The target was UDP-glucose 4-epimerase from Bacteroidota, an enzyme that interconverts UDP-glucose and UDP-galactose. Its binding site consisted mostly of loops, with aromatic side chains lying among charged residues and glycines.

Target sequence, possibly a single domain: MKRVDATDKAKNLIQQLKEKHGDLMFYQAGGCCEGTQPQCFRKGEFYLRYKDVCIGTIEDIEFWVDKDLFEYWKHAHFELDVIDAIGAGGFSLEVPLGKTFKVNYRIFTQDEINLLDEVKLNT

The starting binder, a nanobody: QVQLVESGGGSVQPGGSLRLSCVVSGYTDYIQGRGWFRQVPGKGLEWVSGIYRLTSTAYYADSVKGRFTISQDNAKNTVYLQMNSLKPEDTAMYYCAAQLIDGRRGRLKDYWGKGTQVTVSS

This is the structural model for those sequences.
Amino acid sequence: MKRVDATDKAKNLIQQLKEKHGDLMFYQAGGCCEGTQPQCFRKGEFYLRYKDVCIGTIEDIEFWVDKDLFEYWKHAHFELDVIDAIGAGGFSLEVPLGKTFKVNYRIFTQDEINLLDEVKLNT
Amino acid sequence: QVQLVESGGGSVQPGGSLRLSCVVSGYTDYIQGRGWFRQVPGKGLEWVSGIYRLTSTAYYADSVKGRFTISQDNAKNTVYLQMNSLKPEDTAMYYCAAQLIDGRRGRLKDYWGKGTQVTVSS
């Protein structure tokens, strides 16, 4: 059972960004409110902390989550989506294109929890 | 408390140059990136340029590419915007922004300066 997936809109945007920037990565920070949306960087351009969690891949792009956030959200499925809106600030690669990545969350069923893929830790 | 202080704004004729500076202070978190936004009165914020601290990789809006250069001096916690070949449409309030990551909690937060005015006119 995959922990992260993407809508077709998000996959299309990812392809545009890969063509422009090369290999990518996603990072979902902890905390509430502002700054809680995933951000897209070139692979290797984000400072991952010890024990940050890769919850899976989208189009071969790793999706990383803050270690403390993962402890609270390990039962949630992350669906990466895109809003066609000029979002407030941030340093995510989609912002210059007038777009914003977002995540739609849902809670896994108990049967799904029993089948979850393993995560990778930043060591 | 985190503070961003811009400087280097002013008035210049078309074709002229200005260099903006922004110093970030009062932080204990990692700076992930810094950049510049601008705003014309009555319009929304426009992203201008950004630079990531770790790689010094720079990014530009199409409207400024080839004319503006962003750079950083990490020892001084300063980001610069060299603005060449200035046009009247570059007239705006320029805001420095920084994205910080809490090394303990992984929280991302954007911080903003109060802005510095750039005016390009004959």

Residues are numbered sequentially along each chain, not by an antibody scheme. At the start, the binder's first loop, CDR1, lay against target F41, F46 and Y47. CDR2 gathered around target E45, while CDR3 reached target Q39, R49 and F91, among others. All structures and binding changes were computed, and none was measured in the laboratory. Each variant was made from, and compared with, the best design so far, called the reference.

## Variant 1: R34F and G35P

Swapping in R34F and G35P sharply lowered the predicted affinity. Both original CDR1 residues had only grazed target F91, and the variant could not be placed reliably on the target. Such light contacts did not explain the loss, although proline, being far more restricted than glycine, may have distorted the backbone.

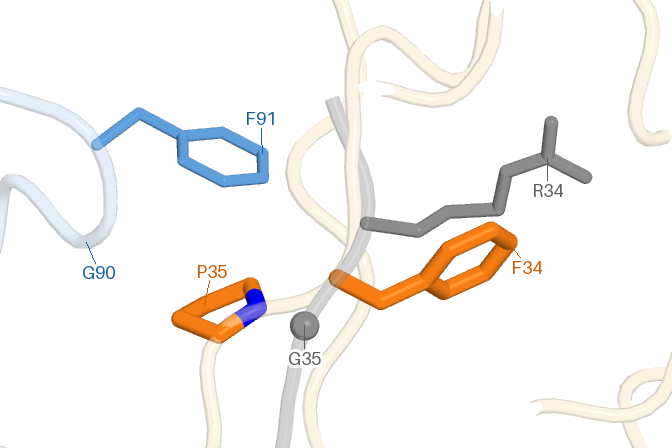
R34F and G35P near target G90 and F91, with old side chains in gray, new ones in orange and target residues in blue. Dashes in these pictures mark polar contacts in a single prediction; the discussion ignores those that don't recur across predictions.

## Variant 2: Q32L and L108H

With Q32L and L108H, the design ranked far below the reference in predicted binding. Binder Q32 had packed against target F41 and F46 and hydrogen-bonded to the E45 backbone, while binder L108 rested on target A29, Q39 and F46. No dependable complex emerged. Leucine cannot make glutamine's side-chain hydrogen bond, and histidine is more polar than leucine, so either swap could have been responsible.

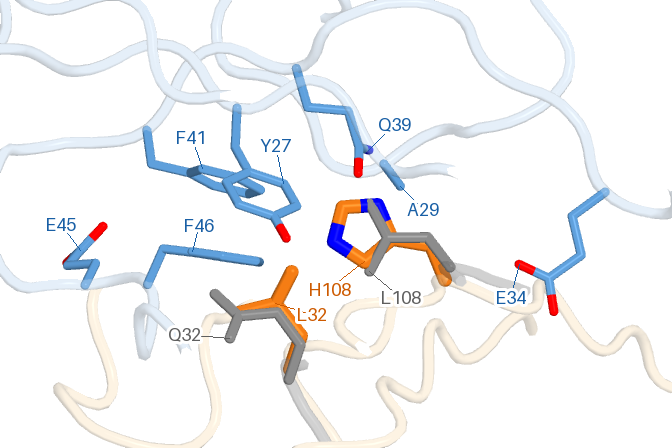
Q32L and L108H with target A29, Q39, F41, E45 and F46.

## Variant 3: Y30A and Q99R

The modelled interaction between the target and the Y30A, Q99R variant suffered greatly. Binder Y30 had lain against target Y47, and binder Q99 had hydrogen-bonded to target Q39 while touching F91. The new arrangement was uncertain, but removing an aromatic ring and placing a charge beside target F91 were both plausible costs.

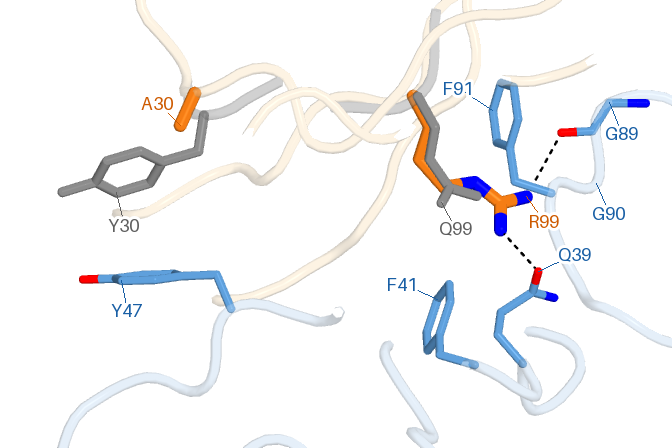
Y30A and Q99R with target Q39, F41, Y47 and F91.

## Variant 4: T57E and R107I

With T57E and R107I, the binder was predicted to hold the target less firmly. Binder T57 had hydrogen-bonded to target E45, whereas binder R107 only brushed target G30. The variant's position was too uncertain to show new contacts, though a carboxylate in place of the hydroxyl would probably repel E45.

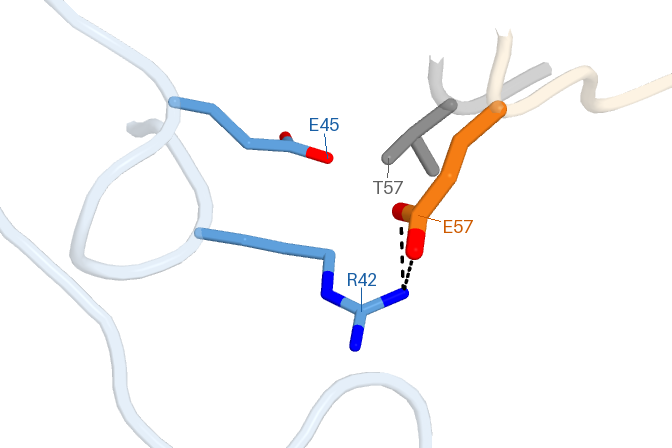
T57E beside target R42 and E45.

## Variant 5: R104I and R105K

Next came R104I and R105K, which left computed binding about the same. Both CDR3 positions made only glancing contacts before and after, around target R49, D66 and D68, which probably explained their tolerance. The starting design remained the reference.

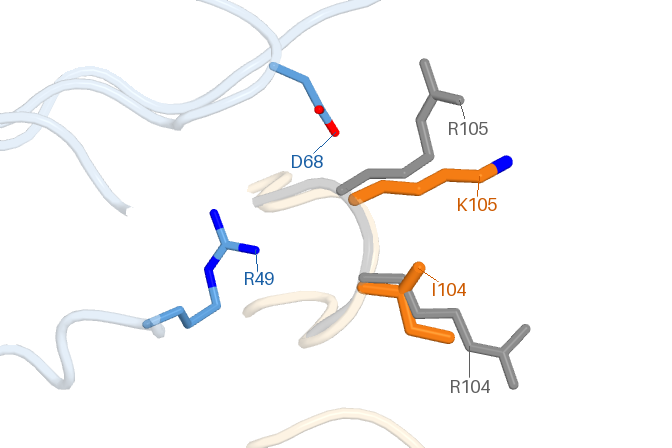
R104I and R105K near target R49 and D68.

## Variant 6: G33A and L54K

In the G33A, L54K variant, predicted recognition of the target improved over the reference. Binder G33 had scarcely reached target F91, but alanine packed against it. Binder L54 had skimmed target G44, E45 and F46, whereas lysine hydrogen-bonded to the G44 backbone. Elsewhere, the bond to the target F91 backbone passed from binder Y52 to Y59. The added methyl group, the new hydrogen-bond donor or both may have helped, and both swaps were carried forward.

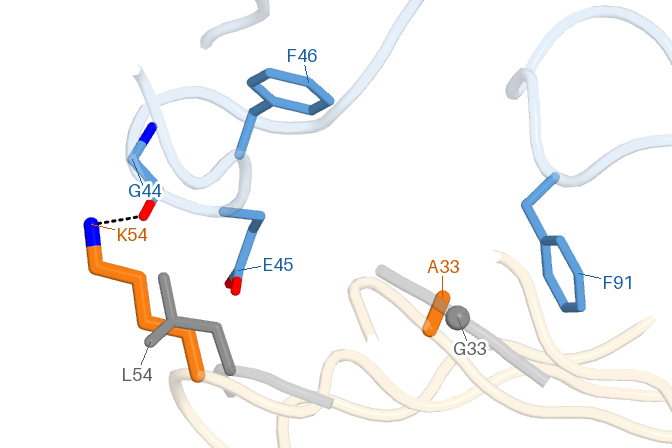
G33A and L54K with target G44, E45, F46 and F91.

## Variant 7: A97V and Q99F

Together, A97V and Q99F greatly lowered the expected affinity. Both original CDR3 residues had packed against target F91, and Q99 had also hydrogen-bonded to target Q39. No reliable binding geometry was found. Enlarging two side chains beside the same ring may have crowded it, but this pair could not show what either swap did alone.

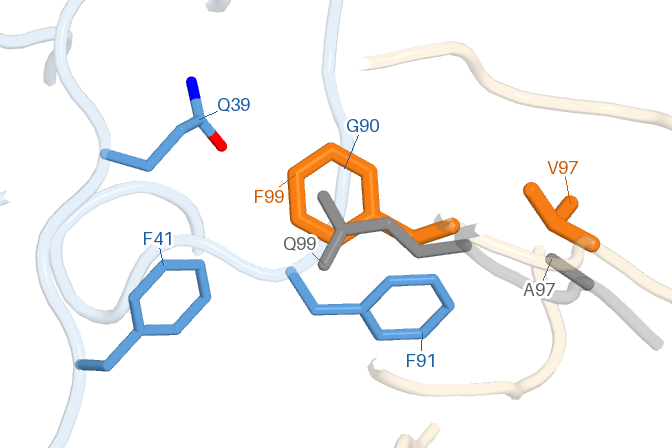
A97V and Q99F near target Q39, F41 and F91.

## Variant 8: Y52F and I101L

With Y52F and I101L, the design ranked above the reference in predicted binding. Binder F52 kept tyrosine's packing against target F41 and E45, though not R42, and binder L101 met target F46 as isoleucine had. Nearby, binder Y59 regained a hydrogen bond to target E45. The ring at position 52 thus seemed sufficient without its hydroxyl, although these modest changes did not clearly explain the gain. Both swaps were kept.

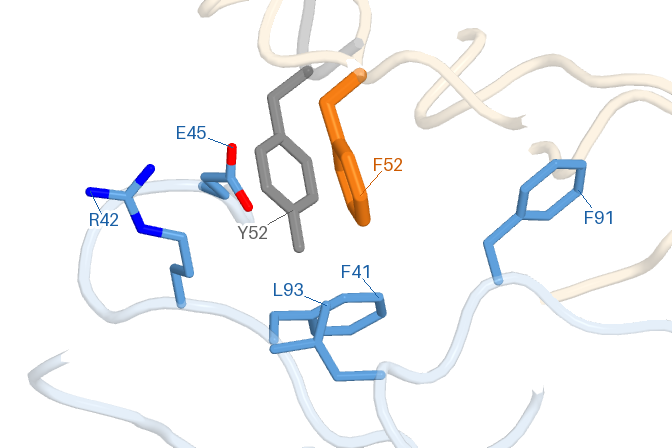
Y52F among target F41, R42, E45 and F91.

## Variant 9: I31E and T57S

The modelled interaction between the target and the I31E, T57S variant benefited. Binder I31 had made no lasting contact, and glutamate only just reached target Y47. Serine at binder position 57 preserved the hydrogen bond to target E45.

The neighbours of position 31 changed more: binder Y30 now packed against target R49, and binder Q32 moved its hydrogen bond from the backbone of target E45 to that of Y47. CDR1 may have settled into a better fit, though neither swap was tested alone. Both entered the reference.

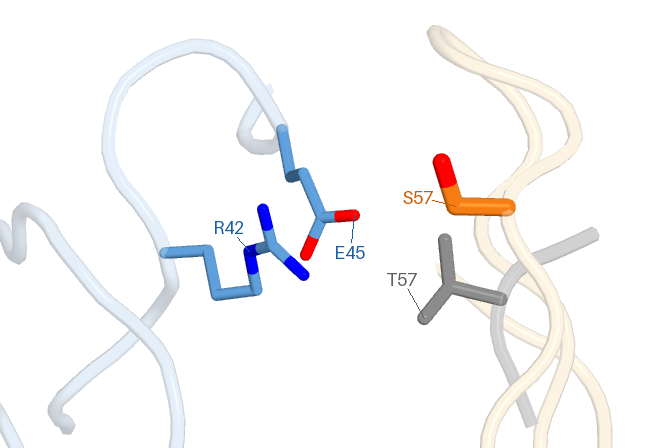
T57S beside target R42 and E45.

## Variant 10: T55D and R105E

With T55D and R105E, the binder was predicted to hold the target far less firmly. Binder T55 had hydrogen-bonded to target E45. Aspartate still lay against that residue but replaced the bond with a like charge, making repulsion the likeliest cause. Binder position 105 stayed peripheral, although its new negative charge near target D66 may have added to the cost.

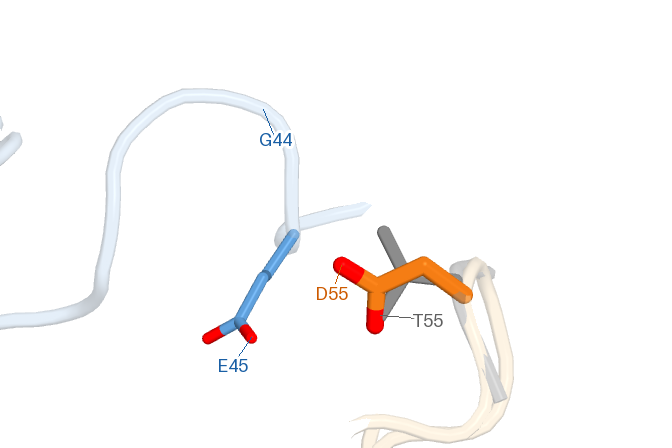
T55D beside target G44 and E45.

## Variant 11: R34K and G106Y

The next pair, R34K and G106Y, worsened computed binding. Binder K34 grazed target F91 as arginine had. Binder Y106 retained glycine's backbone hydrogen bond with target G30 and added packing against R49 and D66. However, binder L101 lost its packing with target Y27 and F46, as did binder F37 with target F91. The new contacts may have come at the expense of more valuable ones.

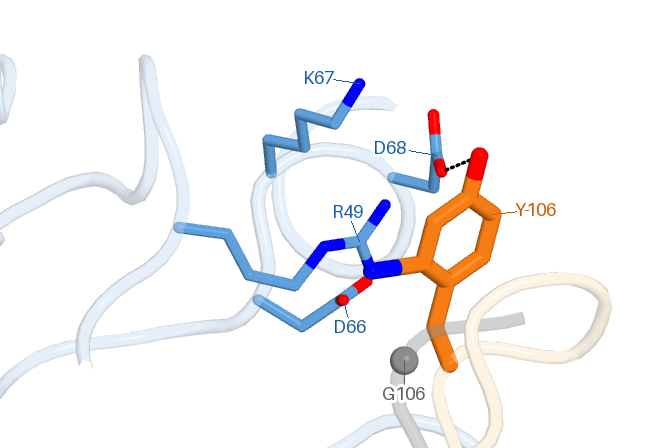
G106Y near target R49, D66, K67 and D68.

## Variant 12: Q32K and G103R

In the Q32K, G103R variant, predicted recognition was far poorer than in the reference. Binder Q32 had packed against target F46 and Y47 and bonded to the Y47 backbone, while the backbone of binder G103 bonded to target R49. The variant had no trustworthy placement. Lysine may have been a poor substitute for glutamine's neutral amide, and arginine may have crowded or repelled R49.

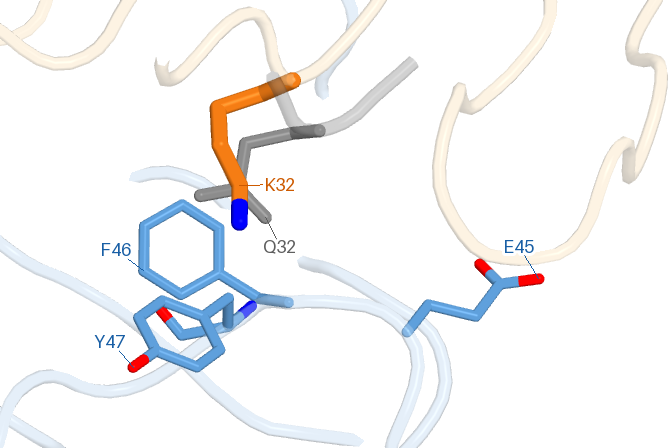
Q32K beside target E45, F46 and Y47.

## Variant 13: S57M and Y59F

Introducing S57M and Y59F lowered the predicted affinity. Binder S57 had hydrogen-bonded to target E45, but methionine found no stable contact. Binder F59 still rested on target R42, yet lacked tyrosine's hydrogen bonds to R42 and E45. Each swap removed a hydroxyl from this charged patch, suggesting that at least one of the two mattered.

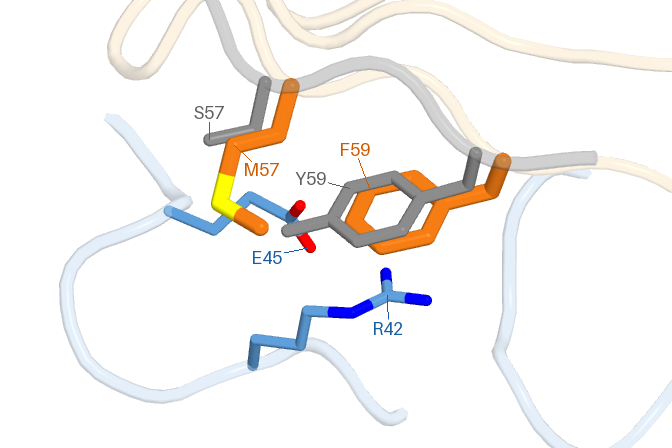
S57M and Y59F with target R42 and E45.

## Variant 14: Q99F and D110Y

With Q99F and D110Y, the design ranked above the reference in modelled binding. Binder F99 gave up the hydrogen bond to target Q39 but packed against F41 as well as F91. Binder D110 had only skirted target residues A88 to F91, whereas tyrosine lay against F91. The added rings probably suited this hydrophobic patch, and both swaps were kept.

Q99F had also appeared in variant 7, so that loss probably arose from A97V or the combination, although the rest of the binder had changed in between.

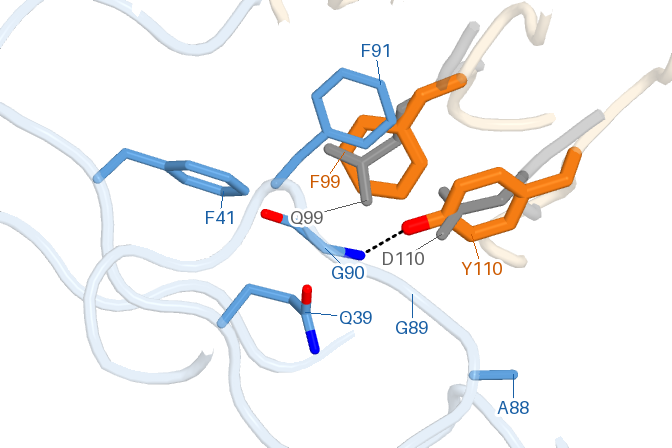
Q99F and D110Y with target Q39, F41, G90 and F91.

## Variant 15: F99L and R107G

The predicted interaction between the target and the F99L, R107G variant suffered. Binder L99 still reached target F41 and F91, though perhaps less effectively than a flat aromatic ring. Binder R107 had by now come to pack against target G31, while glycine merely brushed A29 and G30 and may have loosened the loop. The two effects could not be separated, and neither swap was kept.

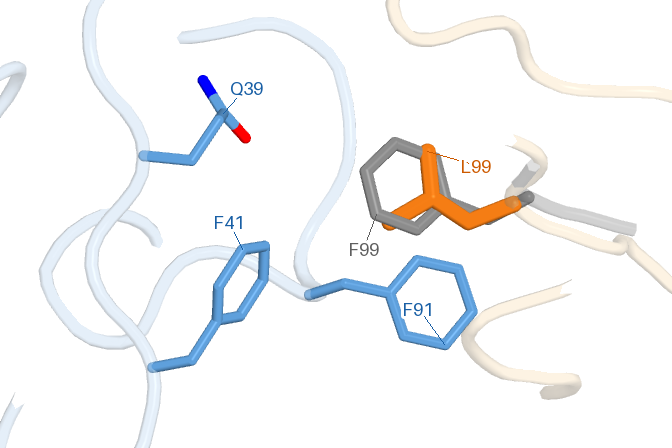
F99L with target Q39, F41 and F91.

## The best design and what the target favored

Variant 14 was the best design overall, with a confidently modelled interface and far better predicted binding than the start. It carried I31E, G33A, Y52F, L54K, T57S, Q99F, I101L and D110Y.

Final sequence: QVQLVESGGGSVQPGGSLRLSCVVSGYTDYEQARGWFRQVPGKGLEWVSGIFRKTSSAYYADSVKGRFTISQDNAKNTVYLQMNSLKPEDTAMYYCAAFLLDGRRGRLKYYWGKGTQVTVSS

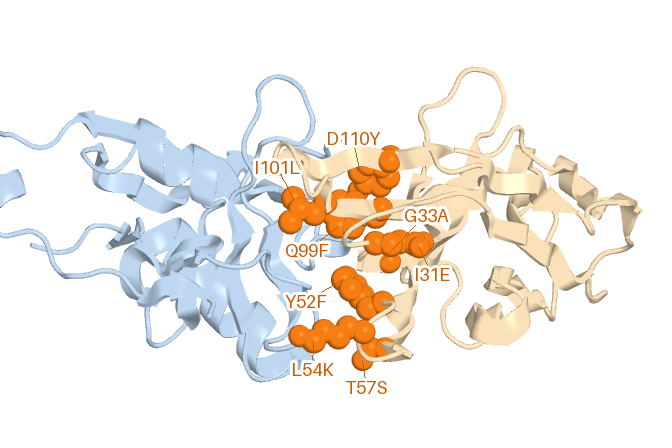
The final complex, with the target in pale blue, the binder in pale orange and side chains that differ from the start as orange spheres.

Because the swaps came in pairs, preferences at single positions remained inferences. Around target F41 and F91, the predictions favored nonpolar packing: aromatic rings at binder positions 52, 99 and 110, with small alanines at 33 and 97. Leucines at binder 101 and 108 covered target F46. Around target E45, the preference was for hydroxyls at binder 55, 57 and 59, with lysine at 54 bonding to the neighbouring target backbone. The best design also retained binder Q32, bonded to the target Y47 backbone, and glycines at 103 and 106, whose backbones bonded to target R49 and G30.

The predictions argued against acidic side chains at binder 55 or 57, positive charges at 32, 99 or 103, proline at 35 and extra bulk at 97 or 106. Overall, they favored a binder that covered the target's aromatic rings without crowding them and met target E45 with neutral hydrogen-bond donors.